A tryptophan on one of the target's loops is the landmark of this site, with helices to one side and further loop residues around it. The target is an SCP domain-containing protein from the hookworm Ancylostoma ceylanicum, and the binder is a nanobody of 112 residues. Every structure and binding effect described here is a computed prediction, and nothing has been measured.

Target sequence: MCSGQNKDGMTYEMQVTAQDMINYYRRLVGSGWAPDQKDYWPTAEKMNAVVYDCDNIGNATKAIADNCTAQSYTATAGYSLSSYKVTDLTKTPLQVLNEAITKWAEQSMLVDLDREVMFGGNVEAKASDFAKMLNEKATRVGCSVKECKSEKFTVAVCQYDALAFQRCRLLQRSESGSSGILFVFCTTKRLILLCQFSALSKARPLKNGDTVYTTGKPCSGCTAAGKKCDNTLGGGLCIA

Starting nanobody: EVQLVESGGGLVQAGGSLRLSCVASGITLKNHLTAWYRQPPGNERDWVATILWTKTRYADSVKGRFTVSRDNAKNTLYLQMNSLEPEDTATYYCWDMPTQIWGQGTLVTVSS

Folding the sequences together gives this model.
């Protein structure tokens, strides 16, 4: 998962744990089995699997977690951030990571949802970490666990990129820059470019008013997203 | 090695009760969605009950008669089956969602 050594301060086992647990909870929601306060979170039509990113997100997250005197954590620009501190110094970093992801997921039971899942109100107030985990636009996750022994806590921090996918064709009378560039600013007479579909998009954090995920029949949106349904567990997750 | 082992099946008369157990090894069930399924003779595997944390859910056909529970200290999933009917005759399986592993099953036969 890393191109080099320990850019995120995580062992390979911890990286796999983070990826697999977060995808487990995304599948749990997508298939309709994540409990809310009274019933269950709505099924998701196009909940995708996320991929662990050590080199970019994990590395940036390590820089945040390593600050043992921080009173609060500021997300890397464009990422959503969740953190979890424990004061029991007998717990291993892997145990703290497991506990963190579990505690974020247990927030599911603190809200009473209707037909739509919007960030804001009670979701933002009581289940914000779970909402960040479930954001359908998230594609990658990176984590770091820091043992702040002098400060007598261990902290797990995870961040998610939520790519705002945008498709455009850029057409410019004088000269096209290149095909495959997403159009990323308001058009002016100065610059209209035709870009092909590309993986380039601006990451941004989940914010008030955003749809966390699109509700609907499990996996009904996977094919339109260029993916296939994972048929295990009732087909709650779109995979490559 | 991750394993789920069911036990407690057997022959019981209609109206009777059985308690099934599913002991897990190689994984810890505490925070896992786990479930009971059953496969009646000659039929497909049907969902029976699910537990995650404090939340339980049941198939309509077993509501009020079956109870799923988990003992975290023993790493064991249970299915208490009361008021058994001949239609409950099946091989019962436990299942763990995060690992996607099934047990080998335990046969329950309900005679009239």

Numbering runs sequentially along each chain, not by an antibody scheme. The landmark is target W33, and in the starting model the binder's L33 (CDR1), W47 (framework), and T50 and R57 (CDR2) gather around it. CDR2 also reaches the target's loop residues P35 and Y40 and the helix bearing A105, E106 and M109. CDR3 lies against the helix bearing Y24, R27 and L28, and against L233 in a distant stretch of the target's sequence. Each step makes one mutation in the best design so far.

## Step 1: K55F

In terms of binding the target, K55F in CDR2 presumably makes the binder inferior to the starting design. The phenylalanine rests on target P35 and Y40 just as the lysine does, but binder L52 loses touch with target L28, and binder R57 with target W33. A rigid ring may fit this loop less easily than a flexible, charged chain and so disturb its neighbours. We keep the lysine.

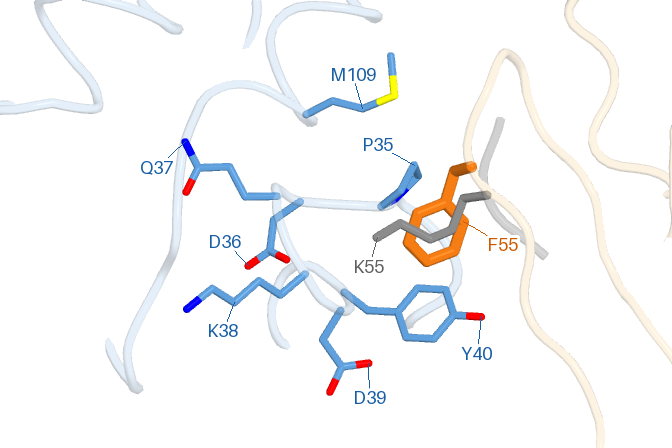
K55F beside target P35, K38, D39 and Y40, with the old side chain in gray, the new one in orange and target residues in blue. In every panel, a dashed line is a polar contact in that particular model; some don't hold up in repeat predictions, and the text doesn't count them.

## Step 2: W53M

When W53M is modelled, the complex is strongly destabilized. This CDR2 tryptophan spans target Y25, P35, A105, E106 and M109, bridging helices and loop. With methionine there is no reliable pose, so the new contacts cannot be read. The likely explanation is that a thin chain cannot replace the broad face of an indole, and W53 stays.

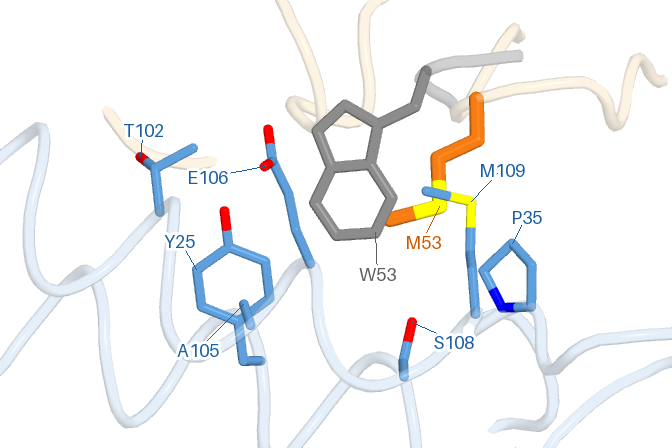
W53M among target Y25, P35, A105, E106 and M109.

## Step 3: L52M

Taken alone, the L52M variant may well bind the target more tightly than the starting design. Both side chains sit against target L28 and P35, and over in CDR1 the backbone of binder N31 gains a hydrogen bond to target Y24. Methionine is still hydrophobic but is unbranched and more pliable, which may let the CDRs settle more closely. L52M is carried forward.

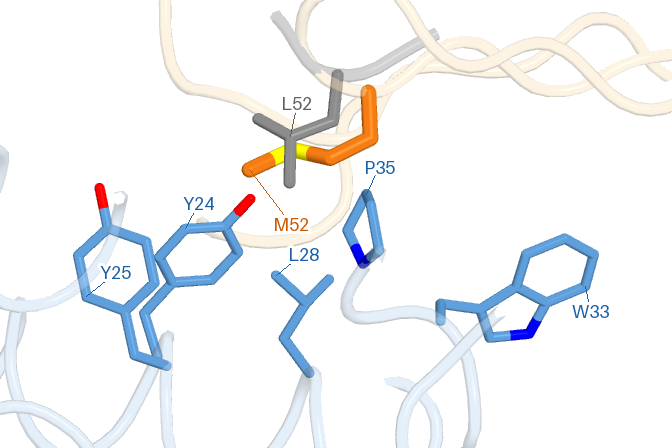
L52M with target Y24, L28, W33 and P35.

## Step 4: L33A

L33A in CDR1 is expected to leave the binder inferior to the best design so far. Alanine keeps the backbone hydrogen bond to target Y24 but gives up the leucine's packing against target L28 and W33. Binder M97 now reaches target W33 and binder Q100 reaches target G234, yet this apparently does not make up for the missing hydrophobic bulk. The leucine remains.

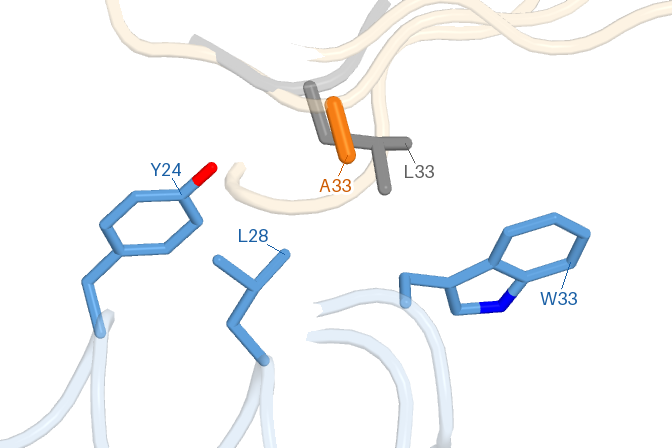
L33A next to target Y24, L28 and W33.

## Step 5: K55P

Modelling K55P destabilizes the complex severely. In the design carrying L52M, the lysine lies along target P35, D39 and Y40 and hydrogen-bonds to the backbone of target K38. The proline variant has no dependable placement on the target. Proline lacks both the reach and the amino group of lysine, and it may also distort the CDR2 turn, so it is dropped.

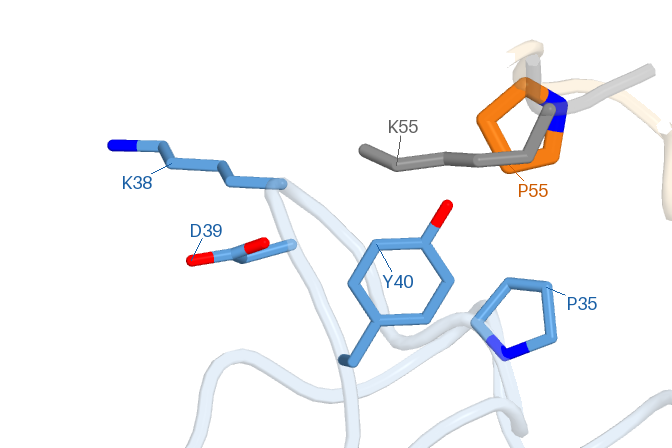
K55P, with the variant laid onto the earlier design's pose, near target P35, K38, D39 and Y40.

## Step 6: N31S

The N31S variant is predicted to bind about as tightly as the best design so far. This CDR1 residue holds target Y24 through its backbone, which serine does as well as asparagine. Binder W53 picks up a contact with target S108, to no evident benefit. A small polar side chain seems sufficient here, and N31 is retained.

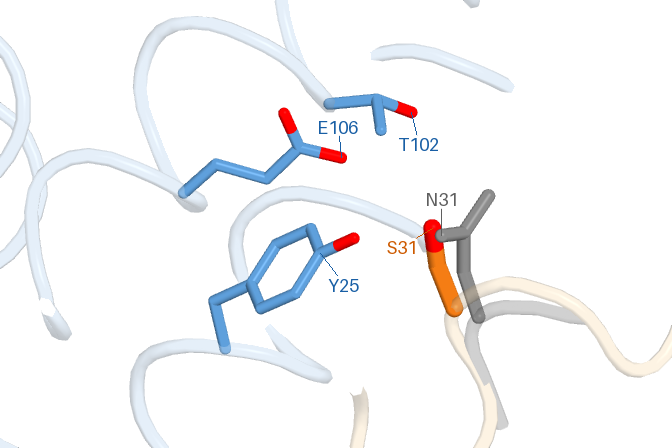
N31S near target Y25, T102 and E106.

## Step 7: T50V

As far as binding goes, T50V in CDR2 presumably leaves the binder on par with the best design so far. Threonine and valine have nearly the same shape, and each leans on target W33. Swapping the hydroxyl for a methyl makes little difference, which suggests that fit matters more than polarity here. We stay with threonine.

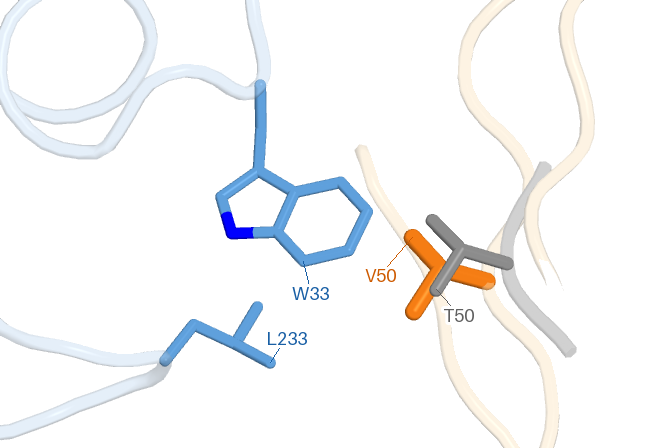
T50V with target W33 and L233.

## Step 8: K55N

With K55N in the model, the complex is greatly destabilized. Asparagine still touches target P35 and Y40, but the contact with target D39 and the hydrogen bond to the K38 backbone both disappear. Taking phenylalanine, proline and asparagine together, I infer that this loop prefers a long, flexible chain with a positive tip. K55 stays.

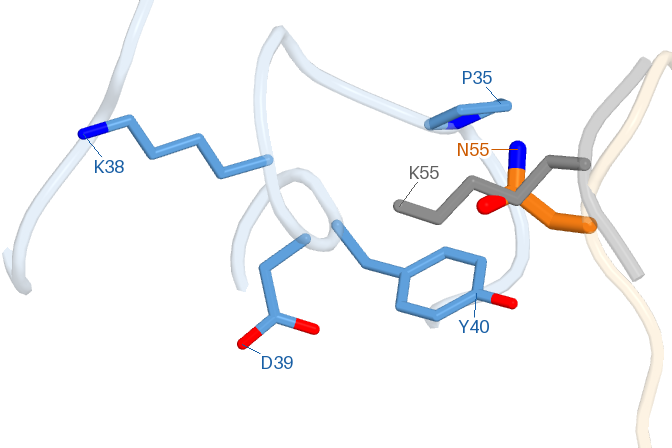
K55N alongside target P35, K38, D39 and Y40.

## Step 9: L33R

On its own, L33R may well make binding far weaker than in the best design so far. The leucine nestles against target L28 and W33 while its backbone bonds to target Y24; with arginine, no trustworthy pose emerges. A long, charged side chain is probably hard to bury in this greasy spot. Given the alanine result too, a medium-sized hydrophobic residue looks best suited, and leucine is kept.

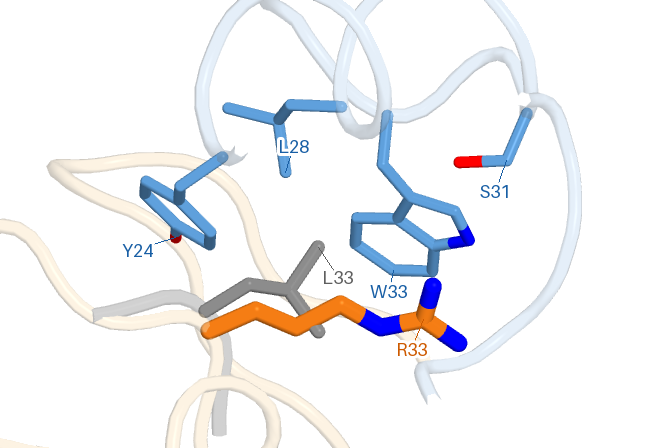
L33R among target Y24, L28, S31 and W33.

## Step 10: M52F

For binding the target, M52F presumably makes the binder inferior to the best design so far. Phenylalanine still meets target L28 and P35, but contacts fall away elsewhere: binder W47 from target W33, binder K55 from target D39, and binder Q100 from target T232. The stiff ring may wedge the surfaces apart. Since methionine also outperforms leucine, pliability seems more useful here than bulk, and M52 stays.

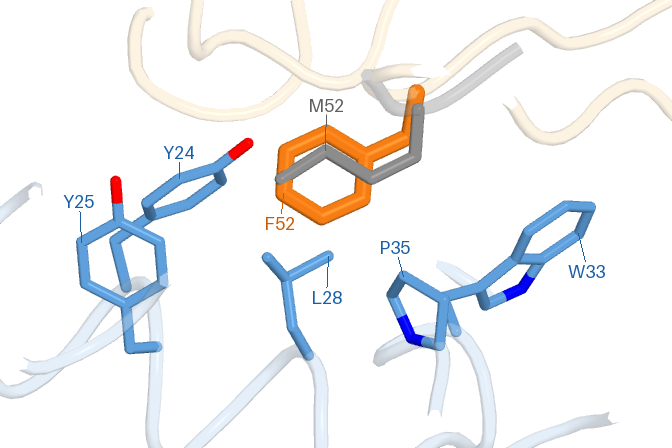
M52F with target Y24, L28, W33 and P35.

## Step 11: Q100N

When Q100N in CDR3 is modelled, the complex is stabilized. Glutamine lies against target T232 and L233 and hydrogen-bonds to the L233 backbone, whereas the shorter asparagine keeps only the T232 contact. The contacts therefore do not explain the gain. Q100N is carried forward alongside L52M.

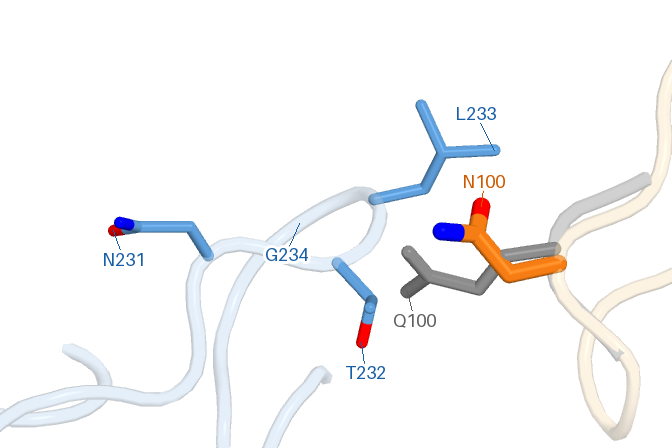
Q100N beside the target loop of N231, T232, L233 and G234.

## Step 12: M97W

Taken alone, the M97W variant may well bind much less tightly than the best design so far. This CDR3 methionine runs along target Y24, R27 and L28 on the helix. Tryptophan keeps Y24 and R27 but trades L28 for target L233. The indole is probably too wide to follow the methionine's path along the helix, and we keep M97.

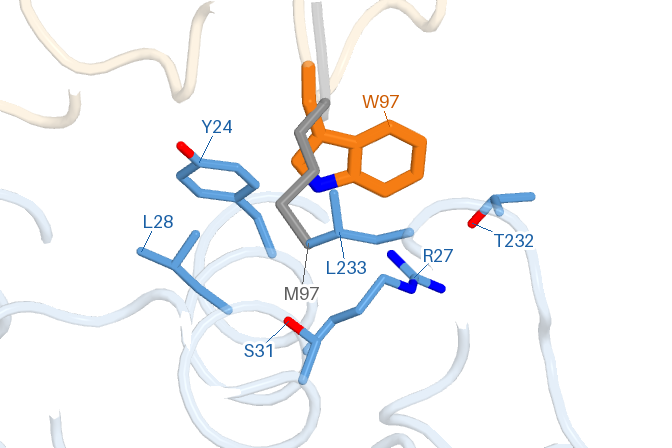
M97W among target Y24, R27, L28 and L233.

## Step 13: N31Q

N31Q presumably yields a binder inferior to the best design so far. Glutamine preserves the backbone bond to target Y24, adds packing on target T102 and forms a hydrogen bond to target E106, while binder R57 loses target Y40. The new contacts would suggest a gain, so they do not account for the result. With serine tolerated, it may be that extra length here shifts the binder at a cost elsewhere. N31 remains.

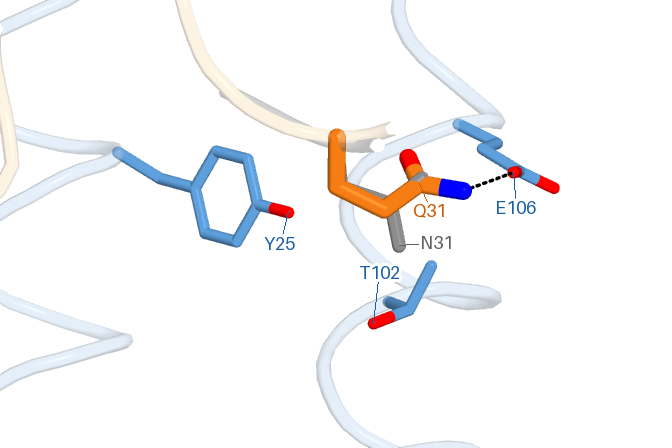
N31Q near target Y25, T102 and E106.

## Step 14: T50L

Modelled with T50L, the complex is sharply destabilized. Leucine still contacts target W33, and the only contact lost is that of binder K55 with target D39, which seems little for so large an effect. Because valine is tolerated, hydrophobicity is unlikely to be the trouble. More plausibly the larger leucine crowds a space sized for a small, beta-branched residue, so T50 stays.

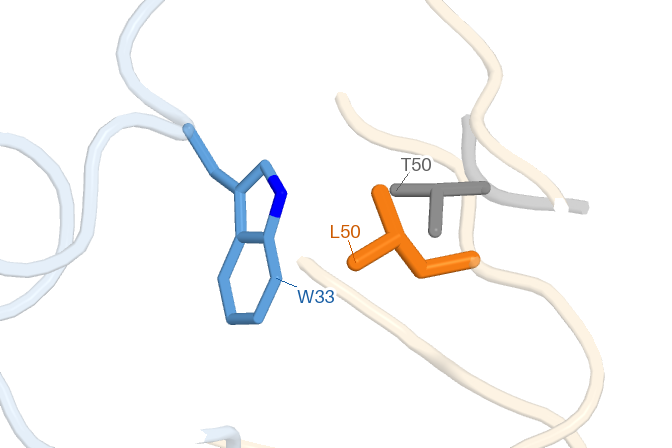
T50L against target W33.

## Step 15: R57K

By itself, R57K in CDR2 may well tighten binding relative to the best design so far. Arginine lies on target W33 and Y40 and forms a salt bridge with target D39; lysine keeps the aromatic packing without the salt bridge. The contacts alone do not explain the improvement, though a slimmer chain might sit more comfortably against the rings. R57K is carried forward.

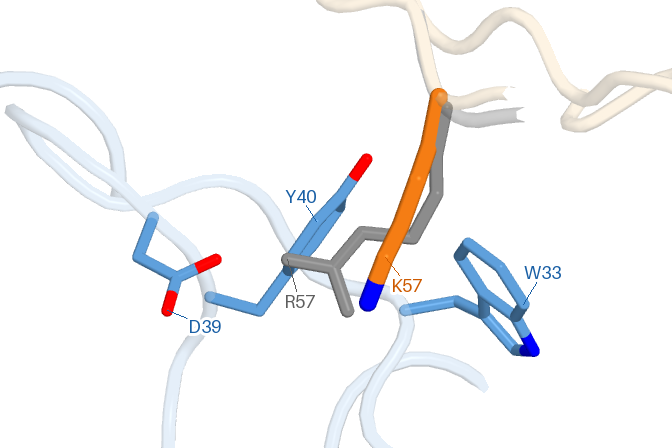
R57K with target W33, D39 and Y40.

## The resulting design

The best design overall is L52M+Q100N+R57K, and it is predicted to bind far better than the starting nanobody.

Final sequence: EVQLVESGGGLVQAGGSLRLSCVASGITLKNHLTAWYRQPPGNERDWVATIMWTKTKYADSVKGRFTVSRDNAKNTLYLQMNSLEPEDTATYYCWDMPTNIWGQGTLVTVSS

Its interface is modelled with confidence. Binder K55 hydrogen-bonds to the backbones of target K38 and D39, and the backbone of binder M97 bonds to target R27. Binder W95 and the framework residues Y37 and W102 cover target L233, while N100 no longer makes a notable contact.

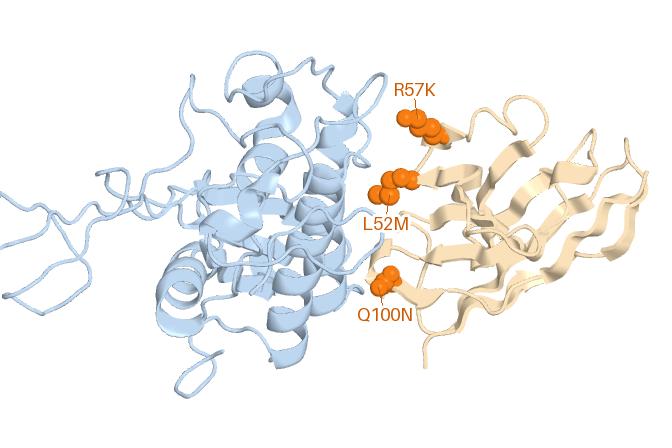
The whole final complex, with the target in pale blue, the binder in pale orange and the side chains that differ from the start as orange spheres.

## What this target wants

The predictions favor a closely fitted hydrophobic core over target L28, W33 and P35. On the binder, that means leucine at 33, pliable methionines at 52 and 97, and a small threonine or valine at 50. They also favor tryptophan at binder position 53, where it bridges target P35 and the neighbouring helices.

Along the target loop from K38 to Y40, lysine is the preferred residue at both binder positions 55 and 57. At the edges, short polar side chains do well in the models: asparagine or serine at 31, where the backbone holds target Y24, and asparagine at 100.

The predictions argue against large rings at binder positions 52, 55 and 97, against leucine at 50, and against charge or lost bulk at 33. Trimming W53 or shortening K55 is also expected to be costly. An extra hydrogen bond or salt bridge is no guarantee of tighter predicted binding here, where the size and flexibility of a side chain appear to be the better guide.